User: A 63-residue minibinder covers a mostly helical surface of a bacterial YCII-related domain-containing protein.

Target sequence: MYIIILTYQKDLSEVEKHLEAHRTYLDKHYVSGHFIASGAQVPRKGGVILCKANSRGEVETVIAQDPFHEHRIAAYQIIEFVPTKYSEEFSKVLL

Starting binder: SMSLLEFAKGLPLEEFEDFMVEYIKEVRAEDEAAGLDYSDEFYEKWFRIMRRAYLEKKAEAAR

Structure prediction before any mutation:
């Protein structure tokens, strides 16, 4: 399982120009099953995506399709983790 | 690009749908080139979700 941390590299005014395309990209990957949840950081320095994939290479391929990646709006950090403790409802995500 | 997609969301429904059909065809070609082999059903479901979101936003703006 992967956590993707987006850190904005441009002013929020530039971020806003690409936000609709970024949301369209997110919706694509909610349908694909790669994205479980996403949201803005607090404070709004970037975003976080909880991602399910078979490999880091697959995560990198999915990230490369993000309009925020294409337009260099955000830098990306990928953290892989293995869920060893989780809620009953979250167990459905792991299948 | 990003600006074209945002512009398309301001169009009447039929023009938005036409744009989204072409947009998804382009994305599908890129997916295949990247080795991502999604089904016809996947792209149809994604289209329907985008269309529903467009209609909800138009309905909210009309209030």
């Amino acid at each position: 399982m992967y956590i993707i941390i987006l850190t904005y590299q441009k002013d929020l005014s530039e971020v806003e120009k690409h936000l609709e395309a970024h949301r369209t990209y997110l919706d694509k990957h909610y349908v694909s099953g790669h994205f479980i949840a996403s949201g803005a950081q607090v404070p709004r320095k970037g975003g976080v995506i909880l991602c399910k994939a078979n490999s880091r290479g697959e995560v990198e391929t999915v990230i490369a399709q993000d309009p925020f990646h294409e337009h260099r709006i955000a830098a990306y950090q990928i953290i892989e983790f293995v869920p060893t403790k989780y809620s009953e409802e979250f167990s459905k995500v792991l299948l | 690009s990003m600006s074209l997609l945002e512009f398309a969301k301001g169009l009447p429904l039929e023009e938005f749908e036409d744009f989204m059909v072409e947009y998804i065809k382009e994305v599908r070609a890129e997916d295949e080139a990247a080795g991502l082999d999604y089904s016809d059903e996947f792209y149809e479901k994604w289209f329907r979700i985008m269309r529903r979101a467009y209609l909800e936003k138009k309905a909210e703006a009309a209030r």

How do the two meet?

Reply: In the middle, W46 on binder helix 3 lies against target T24, D27 and K28, with binder F42 and M50 on either side. Binder helix 1 reaches target E20 and A21, while helix 2 and the following loop cover target K28, S32, T61 and Q65. All structures and outcomes here are computed predictions, not measurements.

User: What does the first step, W46D, do?

Reply: W46D makes the design far less likely to bind, by the model. The tryptophan covers three target residues and hydrogen-bonds to the backbone of target T24. The variant cannot be placed reliably, but aspartate presumably leaves a gap and brings a negative charge near target D27.

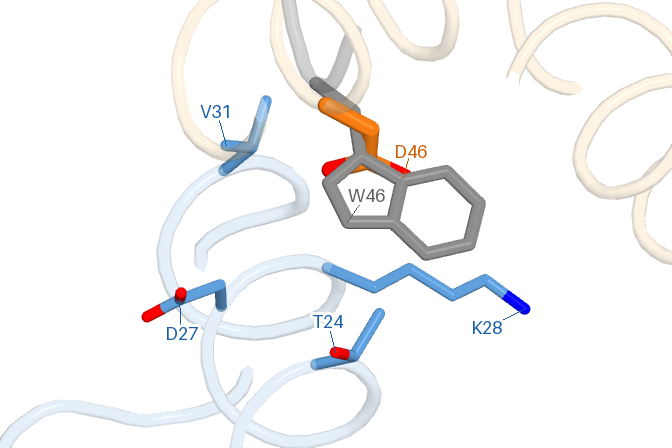
W46D overlaid on the earlier pose, with the old side chain gray, the new one orange, and target T24, D27, K28 and V31 blue. Here and below, any dashes link polar atoms that lie close in one sampled model; the text goes by what most predictions agree on, which may be fewer bonds.

User: And Y38N/W46E/M50Y?

Reply: It ranks worse than the start. Binder Y38 in the loop originally touches target S32, while W46 and M50 share target T24 and D27. The new contacts are uncertain. Another acid near D27 may be unwelcome, though any of the three swaps could be responsible.

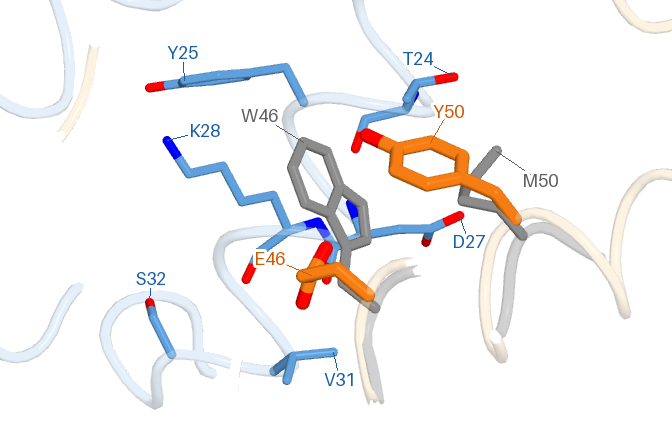
W46E and M50Y laid onto the earlier pose, near target T24, D27 and K28.

User: What about V27F, on helix 2?

Reply: Computed binding goes down. The valine rests against target K28, and a phenyl ring may be too bulky for that space, although there is no dependable pose to confirm it.

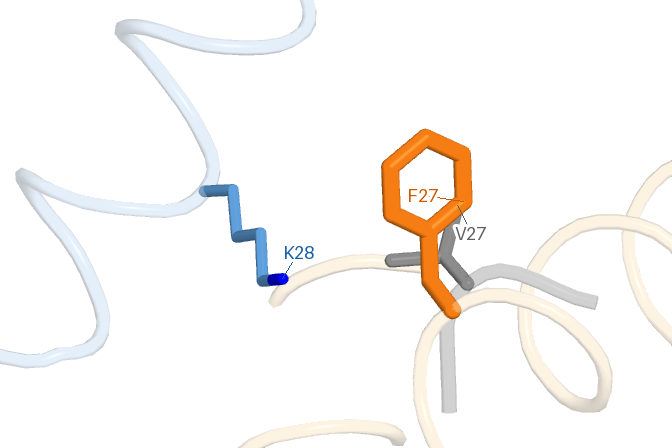
V27F beside target K28.

User: How does Y23F/L36Y/W46F fare?

Reply: It is predicted to be harmful. In the start, binder Y23 grazes target T24, and binder L36 sits against target T61. Phenylalanine at 46 lacks the ring NH that bonds to the T24 backbone, but with three swaps and an uncertain placement, the cause stays open.

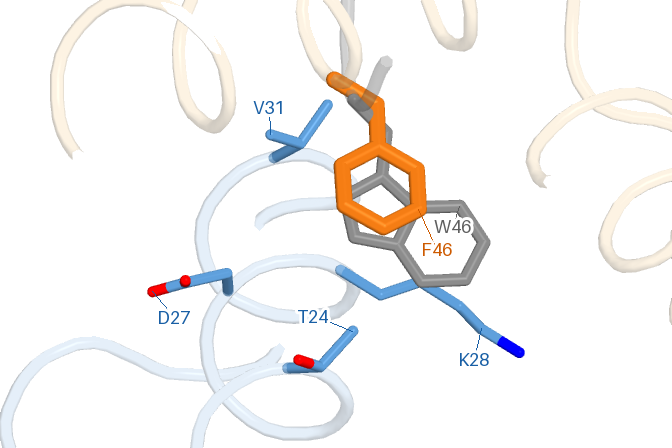
W46F with target T24, D27, K28 and V31.

User: What happens with Y38E/F42N/W46R?

Reply: The design ranks far worse. These three aromatic residues cover the target from T24 to S32, with binder F42 against K28, V31 and S32. No clear binding arrangement emerges with their polar replacements, plausibly because so much packing surface disappears.

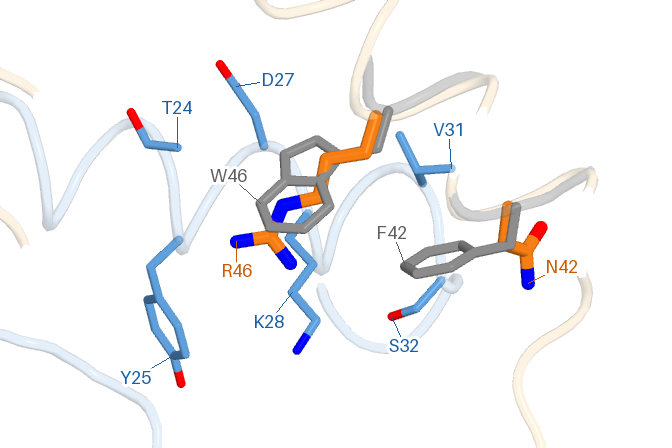
W46R and F42N superimposed on the earlier pose, by target T24, D27, K28, V31 and S32.

User: And L5A/L36V/F42H?

Reply: This step is expected to reduce affinity sharply. Binder L5 normally meets target A21 and T24. Shortening both leucines and making the ring at 42 more polar could loosen three separate patches, though the variant's own contacts are unresolved.

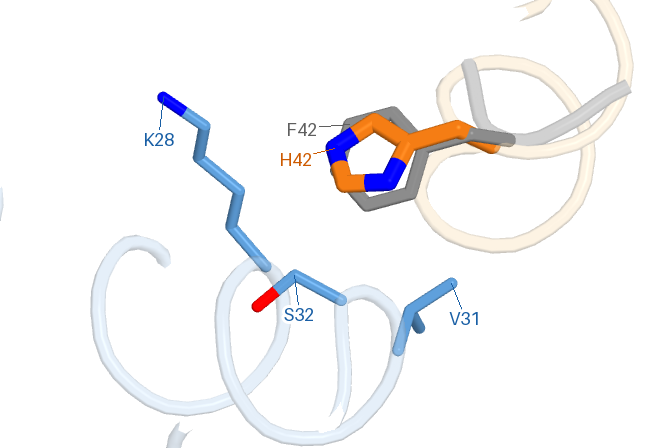
F42H set onto the earlier pose, with target K28, V31 and S32.

User: What does K9R/A34R/Y38Q do?

Reply: Computed binding falls steeply. Beforehand, binder K9 forms a salt bridge with target E20, binder A34 only brushes target T61, and binder Y38 leans on target S32. Arginine preserves the charge at 9, so added bulk at 34 or the lost ring at 38 may matter more, but the pose is too uncertain to tell.

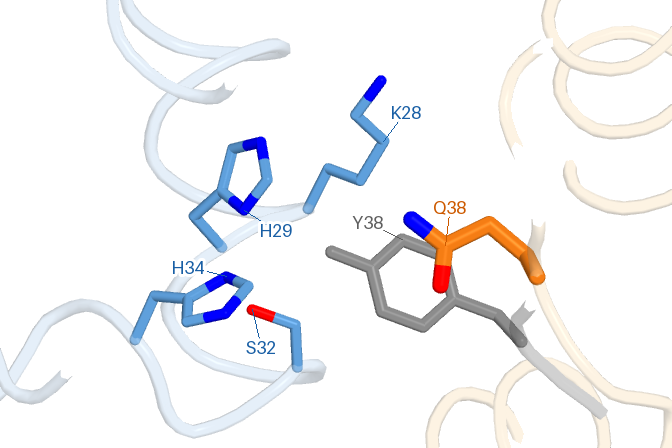
Y38Q among target K28, H29, S32 and H34.

User: How about L5R/V27R/D31P?

Reply: It is much less likely to bind, by the model, and has no settled position on the target. Binder D31 originally makes a salt bridge with target K28 and a hydrogen bond to target Q65. Proline can do neither and may distort helix 2. The arginines replace two hydrophobic contacts, and the one at 27 could repel K28.

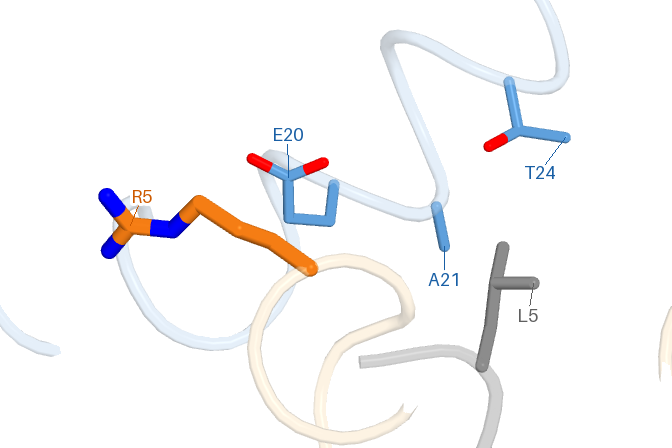
L5R placed on the earlier pose, near target E20, A21 and T24.

User: And D31F alone?

Reply: D31F ranks worse. Where the ring would sit is unclear, but it cannot reproduce the aspartate's links to target K28 and Q65. Since this is a single swap, it suggests that those polar contacts are useful.

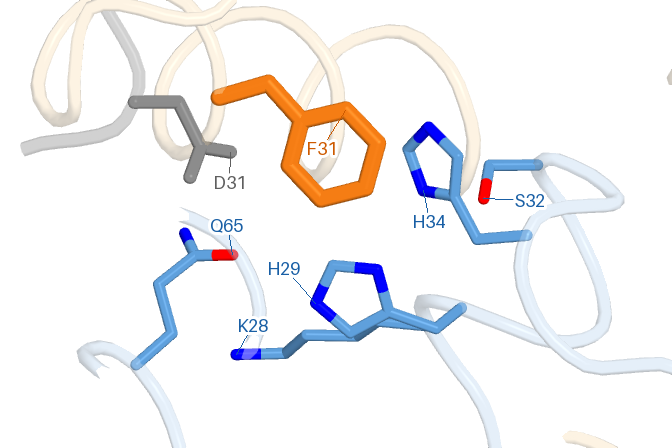
D31F with target K28, H29, S32, H34 and Q65.

User: What comes of E6G/L36F/M50F?

Reply: It is expected to reduce affinity. The original side chains touch target E20, T61, and the T24 and D27 pair, respectively. Glycine may weaken helix 1 and the rings may fit poorly, but no trustworthy pose distinguishes these possibilities.

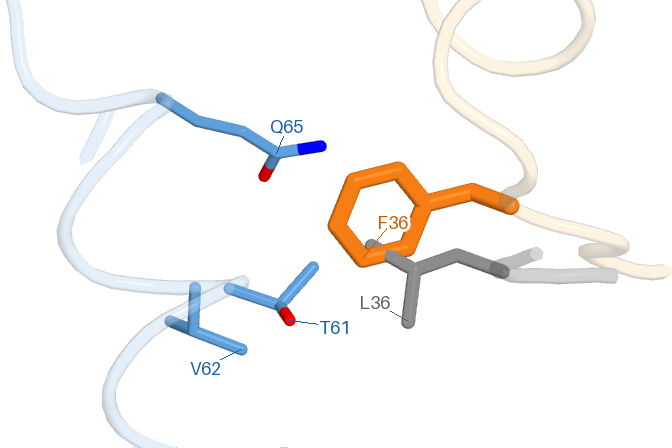
L36F near target T61, V62 and Q65.

User: What about M2W/L5N/W46Q?

Reply: The combination is predicted to be very harmful. Binder M2 starts against target A21 and P67, beside the patch that binder L5 covers. The new interface is undefined, though losing hydrophobic cover over target T24 from both 5 and 46 is a reasonable suspect.

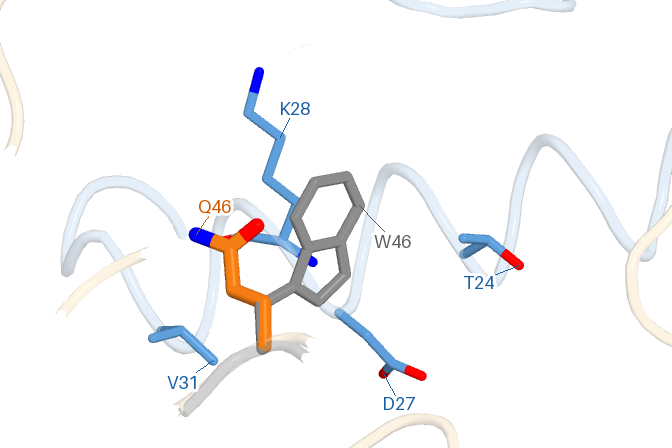
W46Q mapped onto the earlier pose, with target T24, D27, K28 and V31.

User: And F42Y?

Reply: F42Y ranks far worse than the start, which is still the running best. It adds only a hydroxyl to the ring lying on target K28, V31 and S32. The site may lack room for it or disfavor a buried polar group, but the prediction gives no firm geometry.

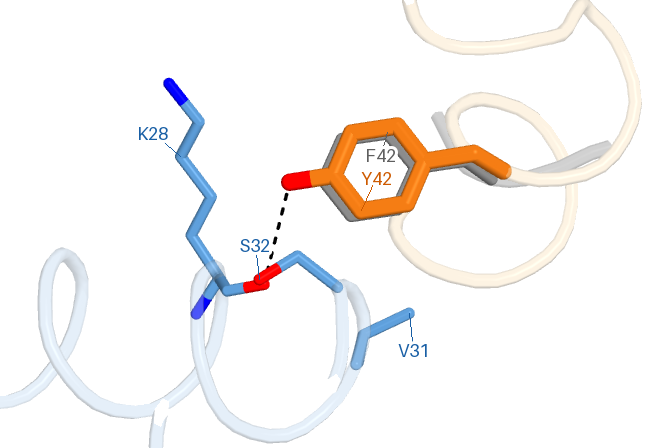
F42Y beside target K28, V31 and S32.

User: How does F42V/K45R/A53R fare?

Reply: Computed binding goes up greatly, and this becomes the running best. Binder V42 keeps target V31 and S32 while letting go of K28, and R45 touches V31 as the lysine does. Where alanine has no steady contact, binder R53 forms salt bridges with target E20 and D27. Elsewhere, binder Y38 gains target H29 and H34, and binder K9 now also packs against E20. The smaller valine may let the loop settle while arginine complements the acidic patch, but their shares are not separated.

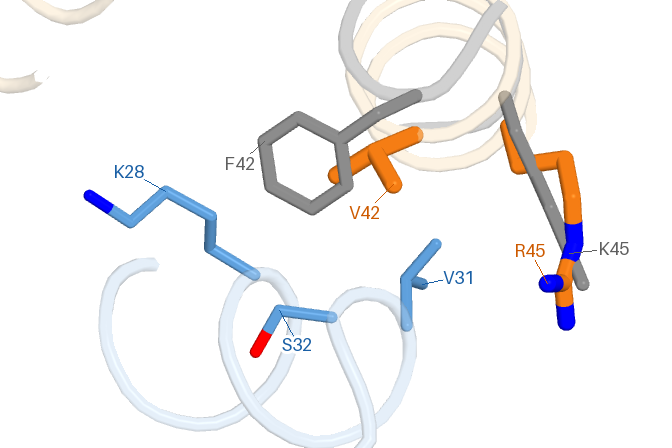
F42V and K45R with target K28, V31 and S32.

User: From there, what does M2E/V27L/R53A do?

Reply: It ranks worse than the running best. Binder E2 keeps target A21 and adds P67 and a hydrogen bond to H71, but sits near the like charge of target E70. Leucine at 27 touches target K28 just as valine does. Both salt bridges from 53 vanish, binder E6 lies close to target E20, and binder L5 and K9 lose packing on T24 and E20. Charge repulsion along helix 1 may contribute.

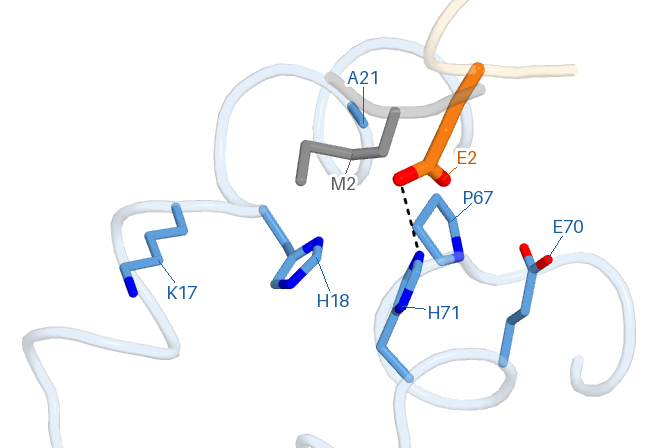
M2E near target A21, P67, E70 and H71.

User: And R45G/W46F/R53A?

Reply: It is predicted to be harmless but no improvement, so the running best stays. Glycine nearly loses target V31, which binder I49 picks up. Binder F46 keeps target T24 and K28 but gives up D27 and the backbone hydrogen bond, and the bridges from 53 disappear again. The contacts do not explain why this costs so little. It hints that V42 matters in the earlier gain, since neither arginine is needed here.

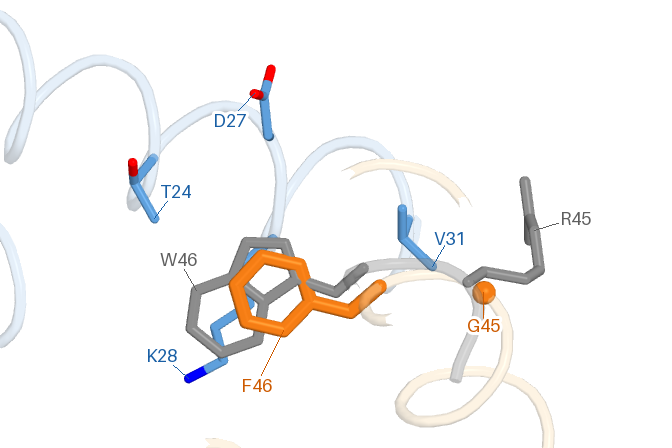
W46F and R45G with target T24, D27, K28 and V31.

User: What happens with E6D/L36E/R53N?

Reply: The design is less likely to bind, by the model. Binder D6 trades packing on target E20 for a close approach of like charges. Binder E36 still touches target T61 but nears acidic E58, and binder N53 offers a hydrogen bond to target D27 in place of the salt bridges. Together they probably make the binder too negative for this surface.

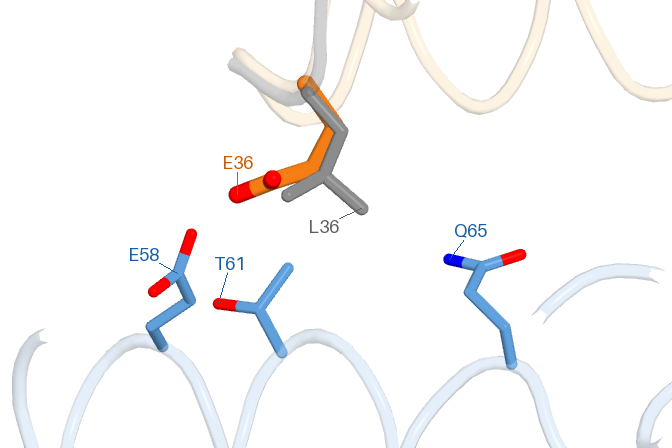
L36E beside target E58, T61 and Q65.

User: What about M50Q?

Reply: M50Q is expected to enhance affinity and is carried forward. In the running best, methionine simply rests on target T24. Glutamine retains that contact and adds hydrogen bonds to T24 and D27. Its similar length and amide tip seem well matched to the target's hydroxyl and carboxylate.

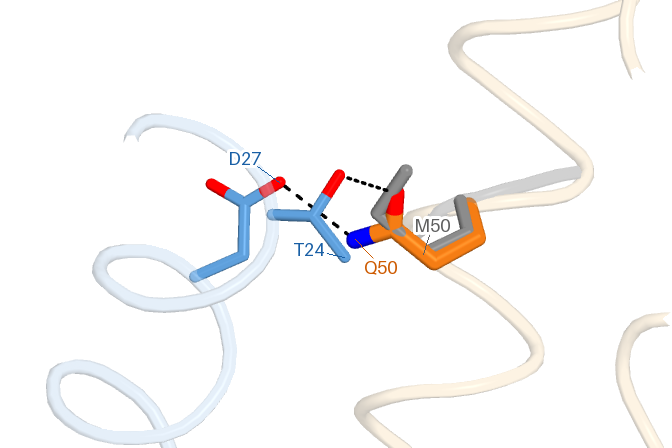
M50Q with target T24 and D27.

User: Which design is best overall?

Reply: The one carrying F42V/K45R/M50Q/A53R, which ranks far better than the start and has a confidently predicted interface.

Final binder: SMSLLEFAKGLPLEEFEDFMVEYIKEVRAEDEAAGLDYSDEVYERWFRIQRRRYLEKKAEAAR

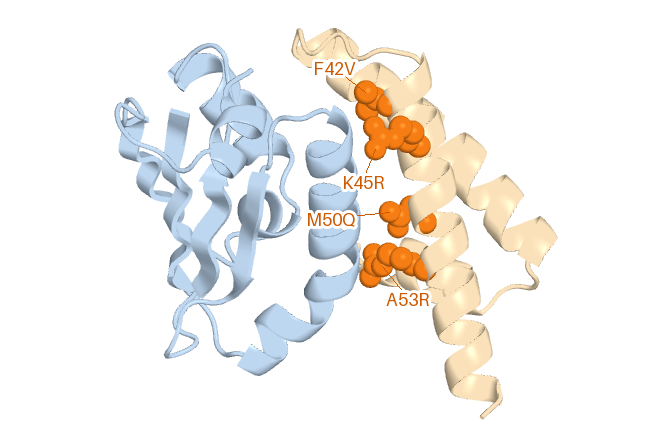
The final complex, with the target pale blue, the binder pale orange and the side chains that differ from the start as orange spheres.

User: What does this target want from a binder?

Reply: The predictions favor a helix running along target T24 to S32, with an aromatic residue at binder position 46 and glutamine at 50 bonding to T24 and D27. Tryptophan is retained at 46, although phenylalanine is tolerated in one combination. They also favor compact valine at 42 against target V31 and S32, together with arginines at 45 and 53. Binder R53 pairs with target E20 and D27, yet one variant does as well without either arginine.

Around that core, the favored design keeps binder D31 for target K28 and Q65, K9 for target E20, Y38 for target H29, S32 and H34, and aliphatic side chains at 5, 27 and 36. The predictions argue against aspartate at 46, tyrosine at 42, and phenylalanine at 27 or 31. Less directly, from combined swaps, they disfavor other polar replacements at 46 and acidic side chains brought close to target E20, E58 or E70.